Researcher: The target is a GntR family transcriptional regulator from Kitasatospora, possibly just one domain of it.

Target sequence: MAESPINPSAPEWPYEQVAALLAEEIRAGKWTAGSLFATERDLSVRFGVARKTVRAALESLRADGLIYTIPRRGTFVEEPPASKNG

Starting antibody Fv: VH: EVQLVESGGDLVKPGGSLKLSCAASGFTVLSSVMSWVRQTPDKRLEWVATIASRSDETYYPDTVKGRFTISRDNAKNTLYLQMSSLKSEDTAMYYCTRISLWSIGGFIFKIYWGQGTSVTVSS VL: NIMMTQSPSSLAVSAGEKVTMNCKSSQSLYKFTLKTNRLAWYQQKPGQSPKLLIYWASTRHSGVPDRFTGSGSGTDFTLTISSVQTEDLAVYYCHQFLSIYRFTFGGGTKLEIK

This is the structural model for those sequences.
Amino acid sequence: MAESPINPSAPEWPYEQVAALLAEEIRAGKWTAGSLFATERDLSVRFGVARKTVRAALESLRADGLIYTIPRRGTFVEEPPASKNG
Amino acid sequence: EVQLVESGGDLVKPGGSLKLSCAASGFTVLSSVMSWVRQTPDKRLEWVATIASRSDETYYPDTVKGRFTISRDNAKNTLYLQMSSLKSEDTAMYYCTRISLWSIGGFIFKIYWGQGTSVTVSS
Amino acid sequence: NIMMTQSPSSLAVSAGEKVTMNCKSSQSLYKFTLKTNRLAWYQQKPGQSPKLLIYWASTRHSGVPDRFTGSGSGTDFTLTISSVQTEDLAVYYCHQFLSIYRFTFGGGTKLEIK
């Protein structure tokens, strides 16, 4: 099993570390704008953290406006405002 | 061009109700985070309601929670603020706002403001 | 809720003078996500809606003159105007956006030109 990139001894909470890694992936274009984002379960397995930690990280990303959730449809990567404002 | 035009501001008595409207153009209200921000006579700015993009999730500060309701009509591209149990401290200029979230360089929180509509609550 | 406190509430200076105004938040505005301080400064001239000056504490918005400088981190932030111009007469607001859904403003600093 690959080691988790999350350091529980770091000054940042694990959910902050997960959120920061995902935010950088979104900024770097790993996730297509408007495409389906990963599920809580998939992220929990990927990062080796509890689902509550992933849920907190996703809340942080939503608070930043990087992802959005459509009820019963899922969670998606937000489209950059510059492309939508024109 | 983004435009936000508010209407429905009026003089009302304490305990009364009022519904504000905001006609939006140049963007889709459904796909944007929309808010109402008010400016009181002493020039303080106060956020009072937010509706999330692509959902009906809403947010309010304690000062108005339970009295104000933000909503939108996607077919009319219009944002609403239903106000009830109005108090004198609700007297303000009410601005419809669109929240712009990020640019090429990353996350940015830029508010696009309408012209405002005036609400006065007095006996 | 995050409380934002600005000082001074007002000041008056002559054109060409340097002004400094302060903003304090009740909790840190730094987020490890994107490693930025979620603090902006808005300028509201008489009869106008507020306009964005500074975001991420120190980044000038497009078209903002370089006499406007934002600084600070965490809970303590400063807006400086290096040489005030007559068109800078306005109320200046700091603004926290740790969440796009819940945001607050400072009480404002009114700048008058003698």
């Amino acid at each position: 099993m690959a080691e988790s990139p999350i350091n529980p001894s770091a000054p940042e909470w694990p959910y902050e570390q997960v959120a920061a890694l995902l935010a950088e992936e979104i900024r770097a274009g790993k996730w297509t704008a408007g495409s389906l984002f990963a599920t809580e379960r998939d992220l929990s397995v990927r990062f080796g953290v509890a689902r509550k930690t992933v849920r907190a990280a996703l809340e942080s990303l939503r608070a930043d406006g990087l992802i959005y959730t459509i009820p019963r449809r899922g969670t998606f990567v937000e489209e950059p405002p510059a492309s939508k404002n024109g | 061009e983004v435009q936000l035009v508010e209407s429905g501001g009026d003089l009302v008595k304490p305990g009364g109700s009022l519904k504000l409207s905001c006609a939006a153009s140049g963007f889709t209200v459904l796909s944007s985070v929309m808010s109402w921000v008010r400016q009181t006579p002493d020039k303080r700015l106060e956020w009072v309601a937010t509706i999330a993009s692509r959902s009906d999730e809403t947010y309010y500060p304690d000062t108005v929670k339970g009295r104000f309701t933000i909503s939108r009509d996607n077919a009319k591209n219009t944002l609403y603020l239903q106000m009830s149990s109005l108090k004198s401290e609700d007297t303000a200029m009410y601005y419809c706002t669109r929240i712009s979230l990020w640019s090429i360089g990353g996350f940015i929180f830029k508010i696009y403001w309408g012209q405002g509509t005036s609400v006065t609550v007095s006996s | 809720n995050i409380m934002m406190t600005q000082s001074p509430s007002s000041l008056a200076v002559s054109a060409g003078e340097k002004v400094t105004m302060n903003c304090k938040s009740s909790q840190s505005l730094y987020k490890f996500t994107l490693k930025t301080n979620r603090l902006a400064w808005y300028q509201q001239k008489p009869g106008q809606s507020p306009k964005l000056l500074i975001y991420w504490a120190s980044t000038r918005h497009s078209g903002v003159p370089d006499r406007f400088t934002g600084s600070g981190s965490g809970t303590d932030f400063t807006l400086t105007i290096s040489s005030v111009q007559t068109e800078d007469l306005a109320v200046y607001y700091c603004h926290q956006f740790l969440s796009i859904y819940r945001f607050t403003f400072g009480g404002g600093t009114k700048l008058e030109i003698k």

Modeller: All the structures and binding effects here come from computation, not measurement.

Researcher: Numbering each chain sequentially, what does light Y101->F in CDR-L3 do?

Modeller: It ranks higher and becomes the baseline. The tyrosine hydrogen-bonds to the backbone of the target's R62 and packs on A63. Phenylalanine gives up that bond but rests against both helix residues, and heavy E57 gains a salt bridge to R62. The ring seems more useful than the hydroxyl.

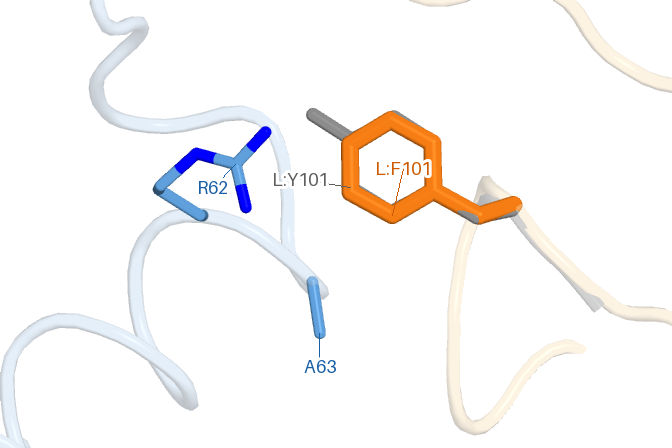
Light Y101->F beside target R62 and A63, with the old side chain gray, the new one orange and the target's residues blue. In every panel, a dashed line is a polar contact in that particular model; the text goes by what most predictions agree on, which may be fewer bonds.

Researcher: What about heavy R54->K in CDR-H2 with light T33->D in CDR-L1?

Modeller: That variant ranks far lower. Heavy K54 keeps the target's Y68 and E78 but loses I70. Light T33 only grazes the target's helices, whereas aspartate pairs with R27 and brings a negative charge close to D64. Repulsion is a plausible cause, though the changes come together.

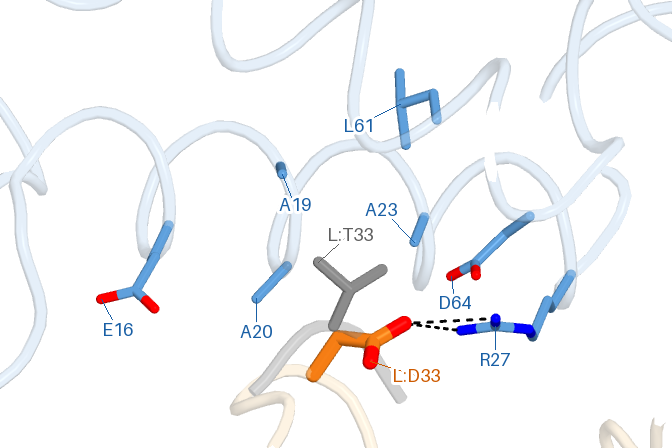
Light T33->D near target A20, R27 and D64.

Researcher: And light T33->S alone?

Modeller: The rank is about level, so the baseline stays. Serine packs on the target's A19 and hydrogen-bonds to D64, but these firmer contacts bring no clear benefit.

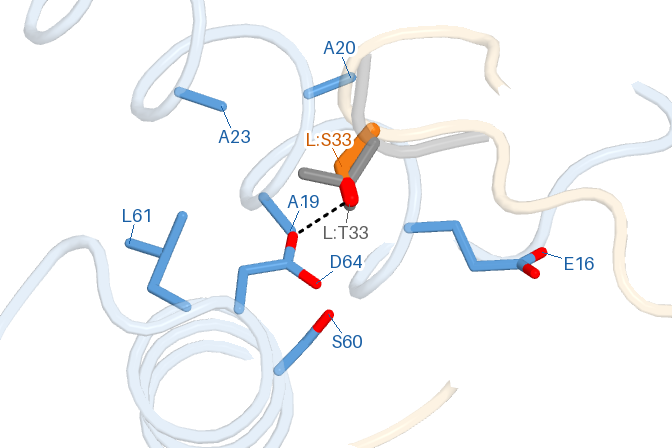
Light T33->S near target A19 and D64.

Researcher: Suppose heavy S31->T in CDR-H1 joins light F32->N in CDR-L1.

Modeller: The pair ranks lower. Heavy position 31 loses only a faint touch on the target's E78. Light F32 lies across E12, E16, Q17 and A20, while asparagine reaches only E12. Losing the ring's broad surface is the likelier cost.

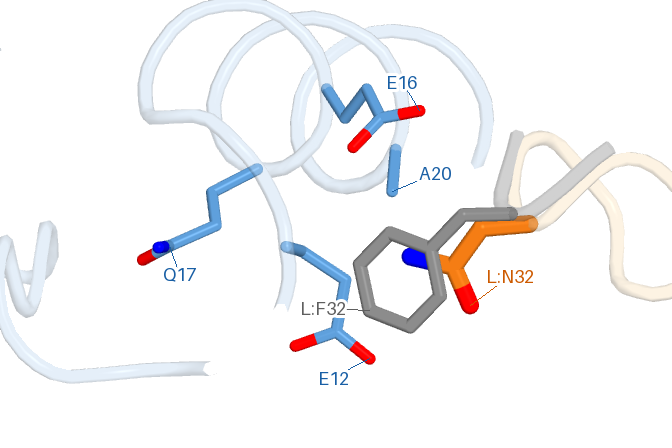
Light F32->N by target E12, E16, Q17 and A20.

Researcher: How about heavy S103->V and I104->P in CDR-H3, plus light T33->S and F103->W?

Modeller: Together they rank higher, and all four carry forward. Light S33 again hydrogen-bonds to the target's D64, but that change is neutral alone. The other positions have no stable target contact before or after. Proline might stiffen the loop, but the contacts don't explain the gain.

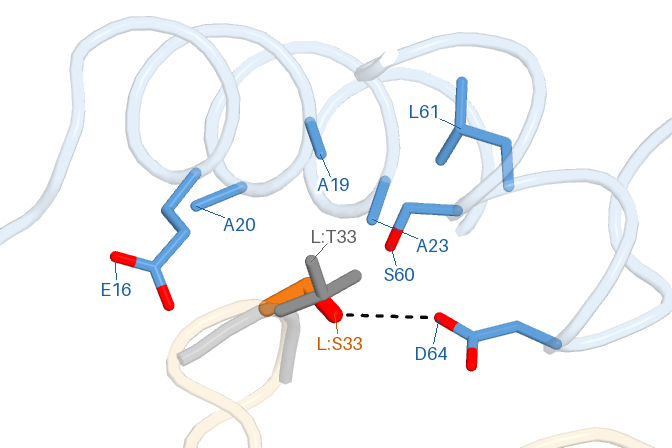
Light T33->S among target A19, S60 and D64.

Researcher: What comes of heavy F107->W and K110->T, both in CDR-H3?

Modeller: This variant ranks higher and is the new baseline. Heavy F107 packs on the target's R27 and L66, and the larger tryptophan also reaches A23. Heavy S53 gains a hydrogen bond to E78, heavy W102 gains one to the G65 backbone, and heavy S100 settles against P81. Fuller packing may help, although heavy K110->T, which makes no steady contact, could contribute indirectly.

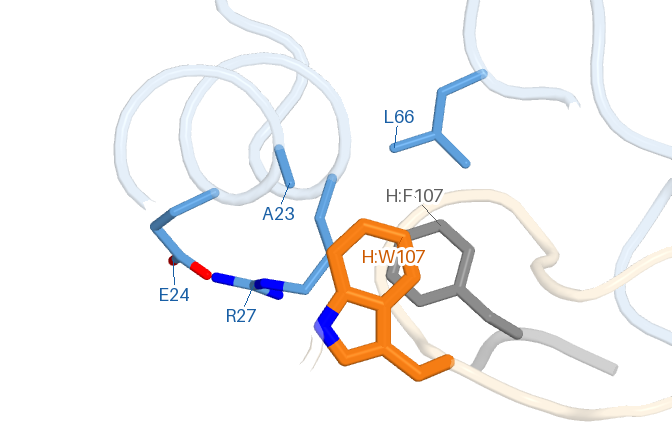
Heavy F107->W against target A23, R27 and L66.

Researcher: And heavy L101->W in the same loop?

Modeller: It ranks far lower. Leucine packs on the target's D64, whereas tryptophan moves to G65 and E78 and hydrogen-bonds to the G65 backbone. Heavy W102 loses its own bond there, and heavy E57 and Y59 let go of R62. The bulk probably disturbs the surrounding fit.

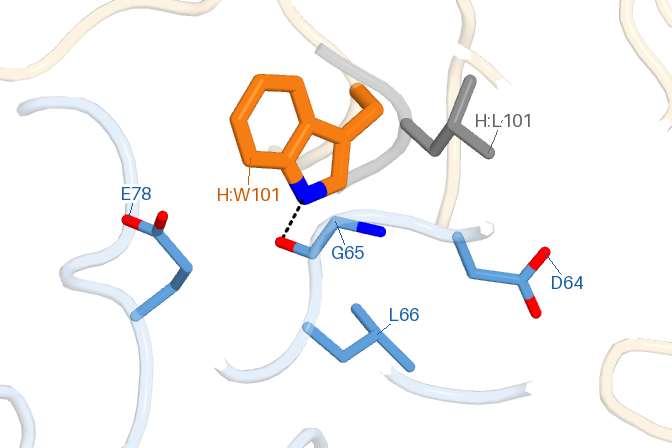
Heavy L101->W near target D64, G65 and E78.

Researcher: Take heavy R98->I and G106->A in CDR-H3, with light S99->V and I100->N in CDR-L3.

Modeller: The combination ranks far lower. Heavy position 98 leaves the target's P81, light 99 loses a faint touch on A63, and heavy 106 still only brushes R27. Light N100 hydrogen-bonds to the A63 backbone but lacks isoleucine's packing on A63 and D64. Lost packing may matter, though no single change can be blamed.

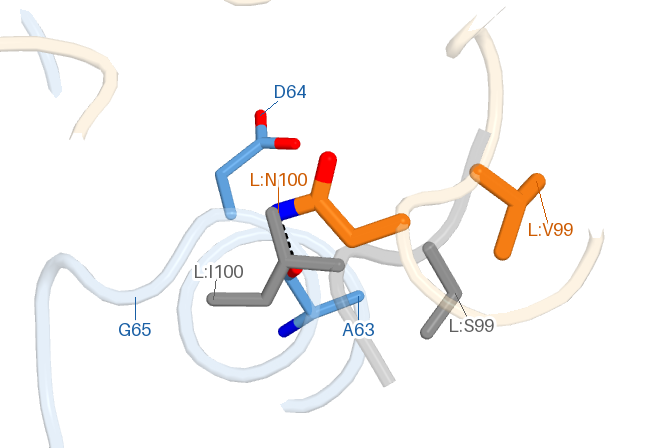
Light I100->N and S99->V near target A63, D64 and G65.

Researcher: How do heavy S53->P and R54->D fare in CDR-H2?

Modeller: They rank lower. Proline trades the hydrogen bond to the target's E78 for packing on Y68. Aspartate swaps the E79 salt bridge for one to R62 and bonds to the T69 backbone. Meanwhile heavy W102 loses its G65 bond and heavy P104 leaves A82, suggesting the new contacts don't repay a shifted pose.

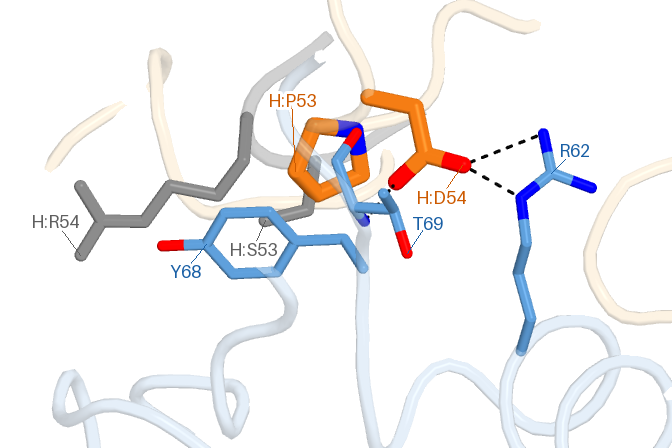
Heavy R54->D and S53->P near target R62, Y68 and T69, with the old binder laid onto the new pose.

Researcher: What about heavy E57->K in CDR-H2 with light S33->T?

Modeller: The rank hardly moves, and neither is kept. Heavy position 57 loses its salt bridge to the target's R62, and heavy Y59 loses its bond there too. Light T33 still packs on A19 but hydrogen-bonds to S60 instead of D64. Those bonds to R62 therefore look dispensable.

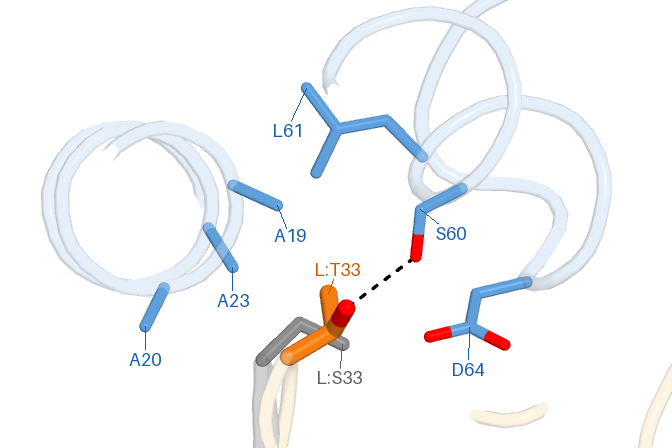
Light S33->T near target A19, S60 and D64.

Researcher: And light K31->F in CDR-L1?

Modeller: That ranks far lower. Lysine forms a salt bridge with the target's D64 and a hydrogen bond to the S60 backbone. Phenylalanine can make neither, and the complex has no reliable predicted arrangement, which suggests the lysine is an anchor.

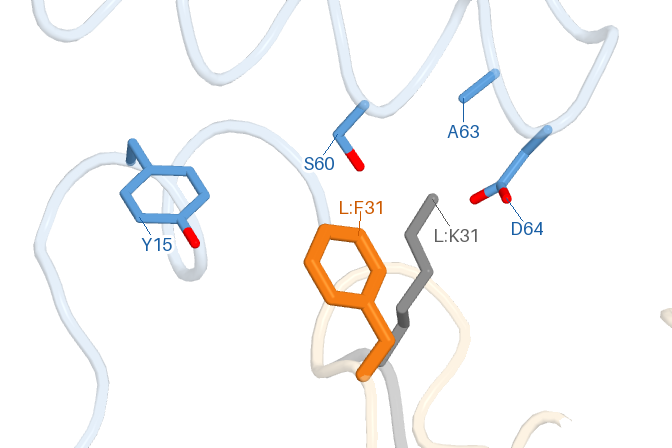
Light K31->F near target S60, A63 and D64.

Researcher: Where does light R38->H, also in CDR-L1, land?

Modeller: It ranks about the same and is not adopted. The salt bridge to the target's D64 becomes a hydrogen bond. Light S33 loses its bond to D64, while light K31 and L34 pack against it. A polar partner seems sufficient at light 38.

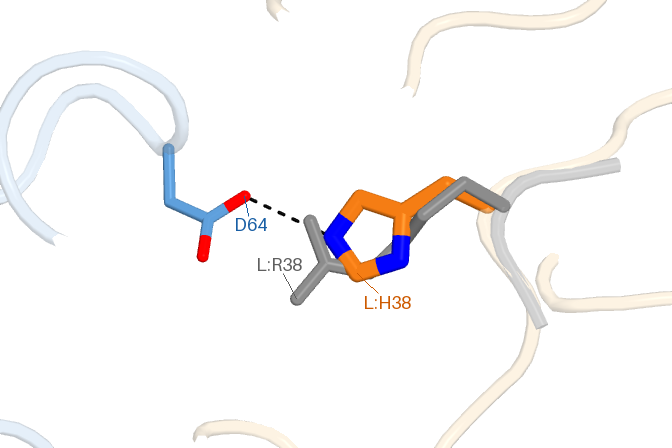
Light R38->H beside target D64.

Researcher: What does heavy G106->D do in CDR-H3?

Modeller: The rank is essentially unchanged, so glycine stays. Either residue only skims the target's R27, and the added negative charge forms no salt bridge with it.

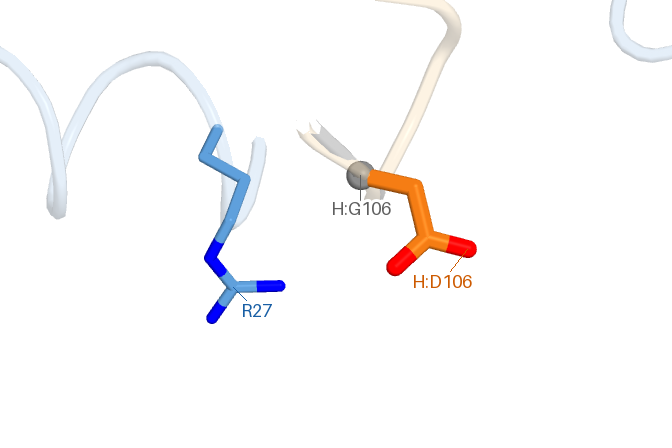
Heavy G106->D near target R27.

Researcher: And heavy R54->K by itself?

Modeller: It ranks level with the baseline, which stands. Lysine keeps the packing on the target's Y68 but drops the E79 salt bridge, apparently at little cost. That points to light T33->D as the trouble in the earlier pairing, although the baseline has since changed.

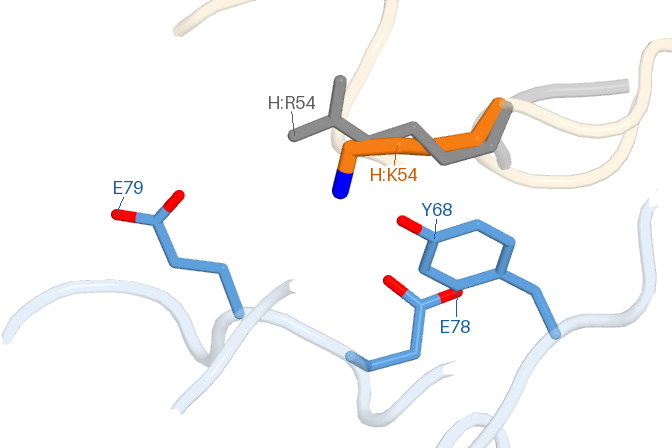
Heavy R54->K near target Y68, E78 and E79.

Researcher: Consider heavy W107->D with light I100->H.

Modeller: This one ranks far lower. Light H100 preserves the backbone bond to the target's A63 and the packing on A63 and D64. Heavy D107 gains a salt bridge to R27 but surrenders tryptophan's packing on A23, R27 and L66. That loss is the likelier cause, though neither change is isolated.

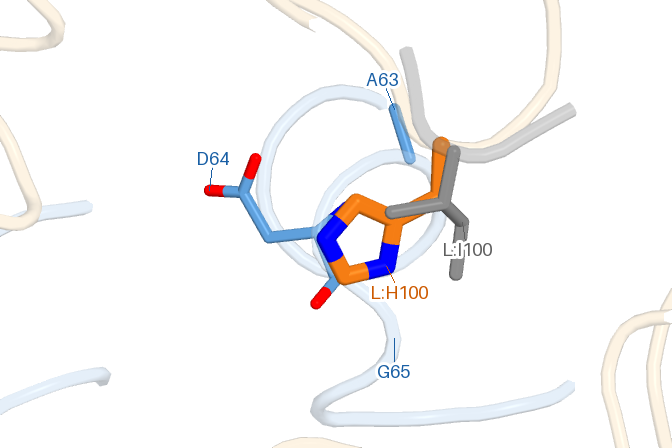
Light I100->H beside target A63, D64 and G65.

Researcher: How does light F32->H compare?

Modeller: It ranks about even and is not carried forward. Histidine keeps the target's E12 and E16 while losing Q17 and A20. Set beside the asparagine variant, this hints that a ring reaching E16 is enough.

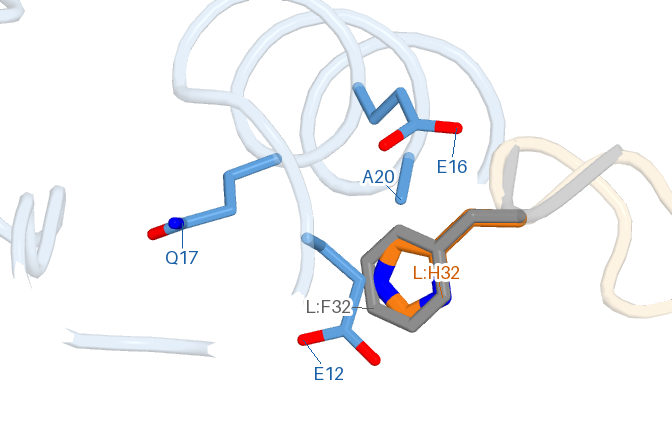
Light F32->H by target E12, E16, Q17 and A20.

Researcher: What about heavy S100->A in CDR-H3 with light K31->Y?

Modeller: The variant ranks far lower. In the baseline, heavy S100 touches the target's P81, and light K31 holds D64 and S60. Now the binder cannot be placed with confidence. This echoes light K31->F, so losing the lysine could explain it, while the alanine's effect is unknown.

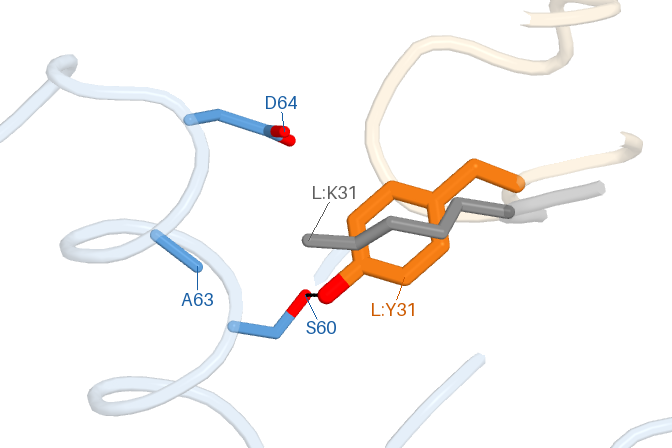
Light K31->Y near target S60, A63 and D64.

Researcher: Which design is best overall?

Modeller: The baseline carrying light T33->S, Y101->F and F103->W, with heavy S103->V, I104->P, F107->W and K110->T. It ranks far higher than the start, and its predicted interface is confident.

Final sequence: VH: EVQLVESGGDLVKPGGSLKLSCAASGFTVLSSVMSWVRQTPDKRLEWVATIASRSDETYYPDTVKGRFTISRDNAKNTLYLQMSSLKSEDTAMYYCTRISLWVPGGWIFTIYWGQGTSVTVSS VL: NIMMTQSPSSLAVSAGEKVTMNCKSSQSLYKFSLKTNRLAWYQQKPGQSPKLLIYWASTRHSGVPDRFTGSGSGTDFTLTISSVQTEDLAVYYCHQFLSIFRWTFGGGTKLEIK

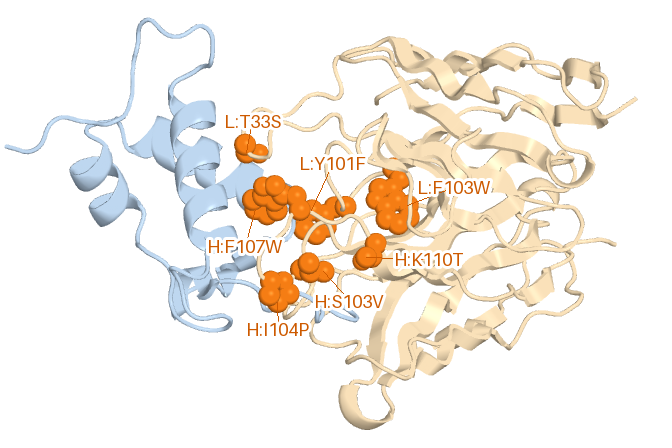
The whole final complex, with the target pale blue, the binder pale orange and side chains that differ from the start as orange spheres.

Researcher: What does this target want from a binder?

Modeller: The predictions favor polar partners around the target's D64: above all lysine at light 31, supported by arginine or histidine at light 38 and serine or threonine at light 33. They also favor broad packing. Heavy W107 covers the target's A23, R27 and L66, and heavy W102, never varied, spans I26, R27, L66, E78 and P80. Light I100 and F101 cover the target's R62 to D64, and light 32 appears to suit a ring against E12 and E16.

The salt bridges from heavy 54 and 57 look optional. Avoid aromatics at light 31 and tryptophan in place of heavy L101. On evidence from combined changes, also avoid aspartate at light 33 or heavy 107, asparagine at light 32 or 100, and heavy P53 with D54.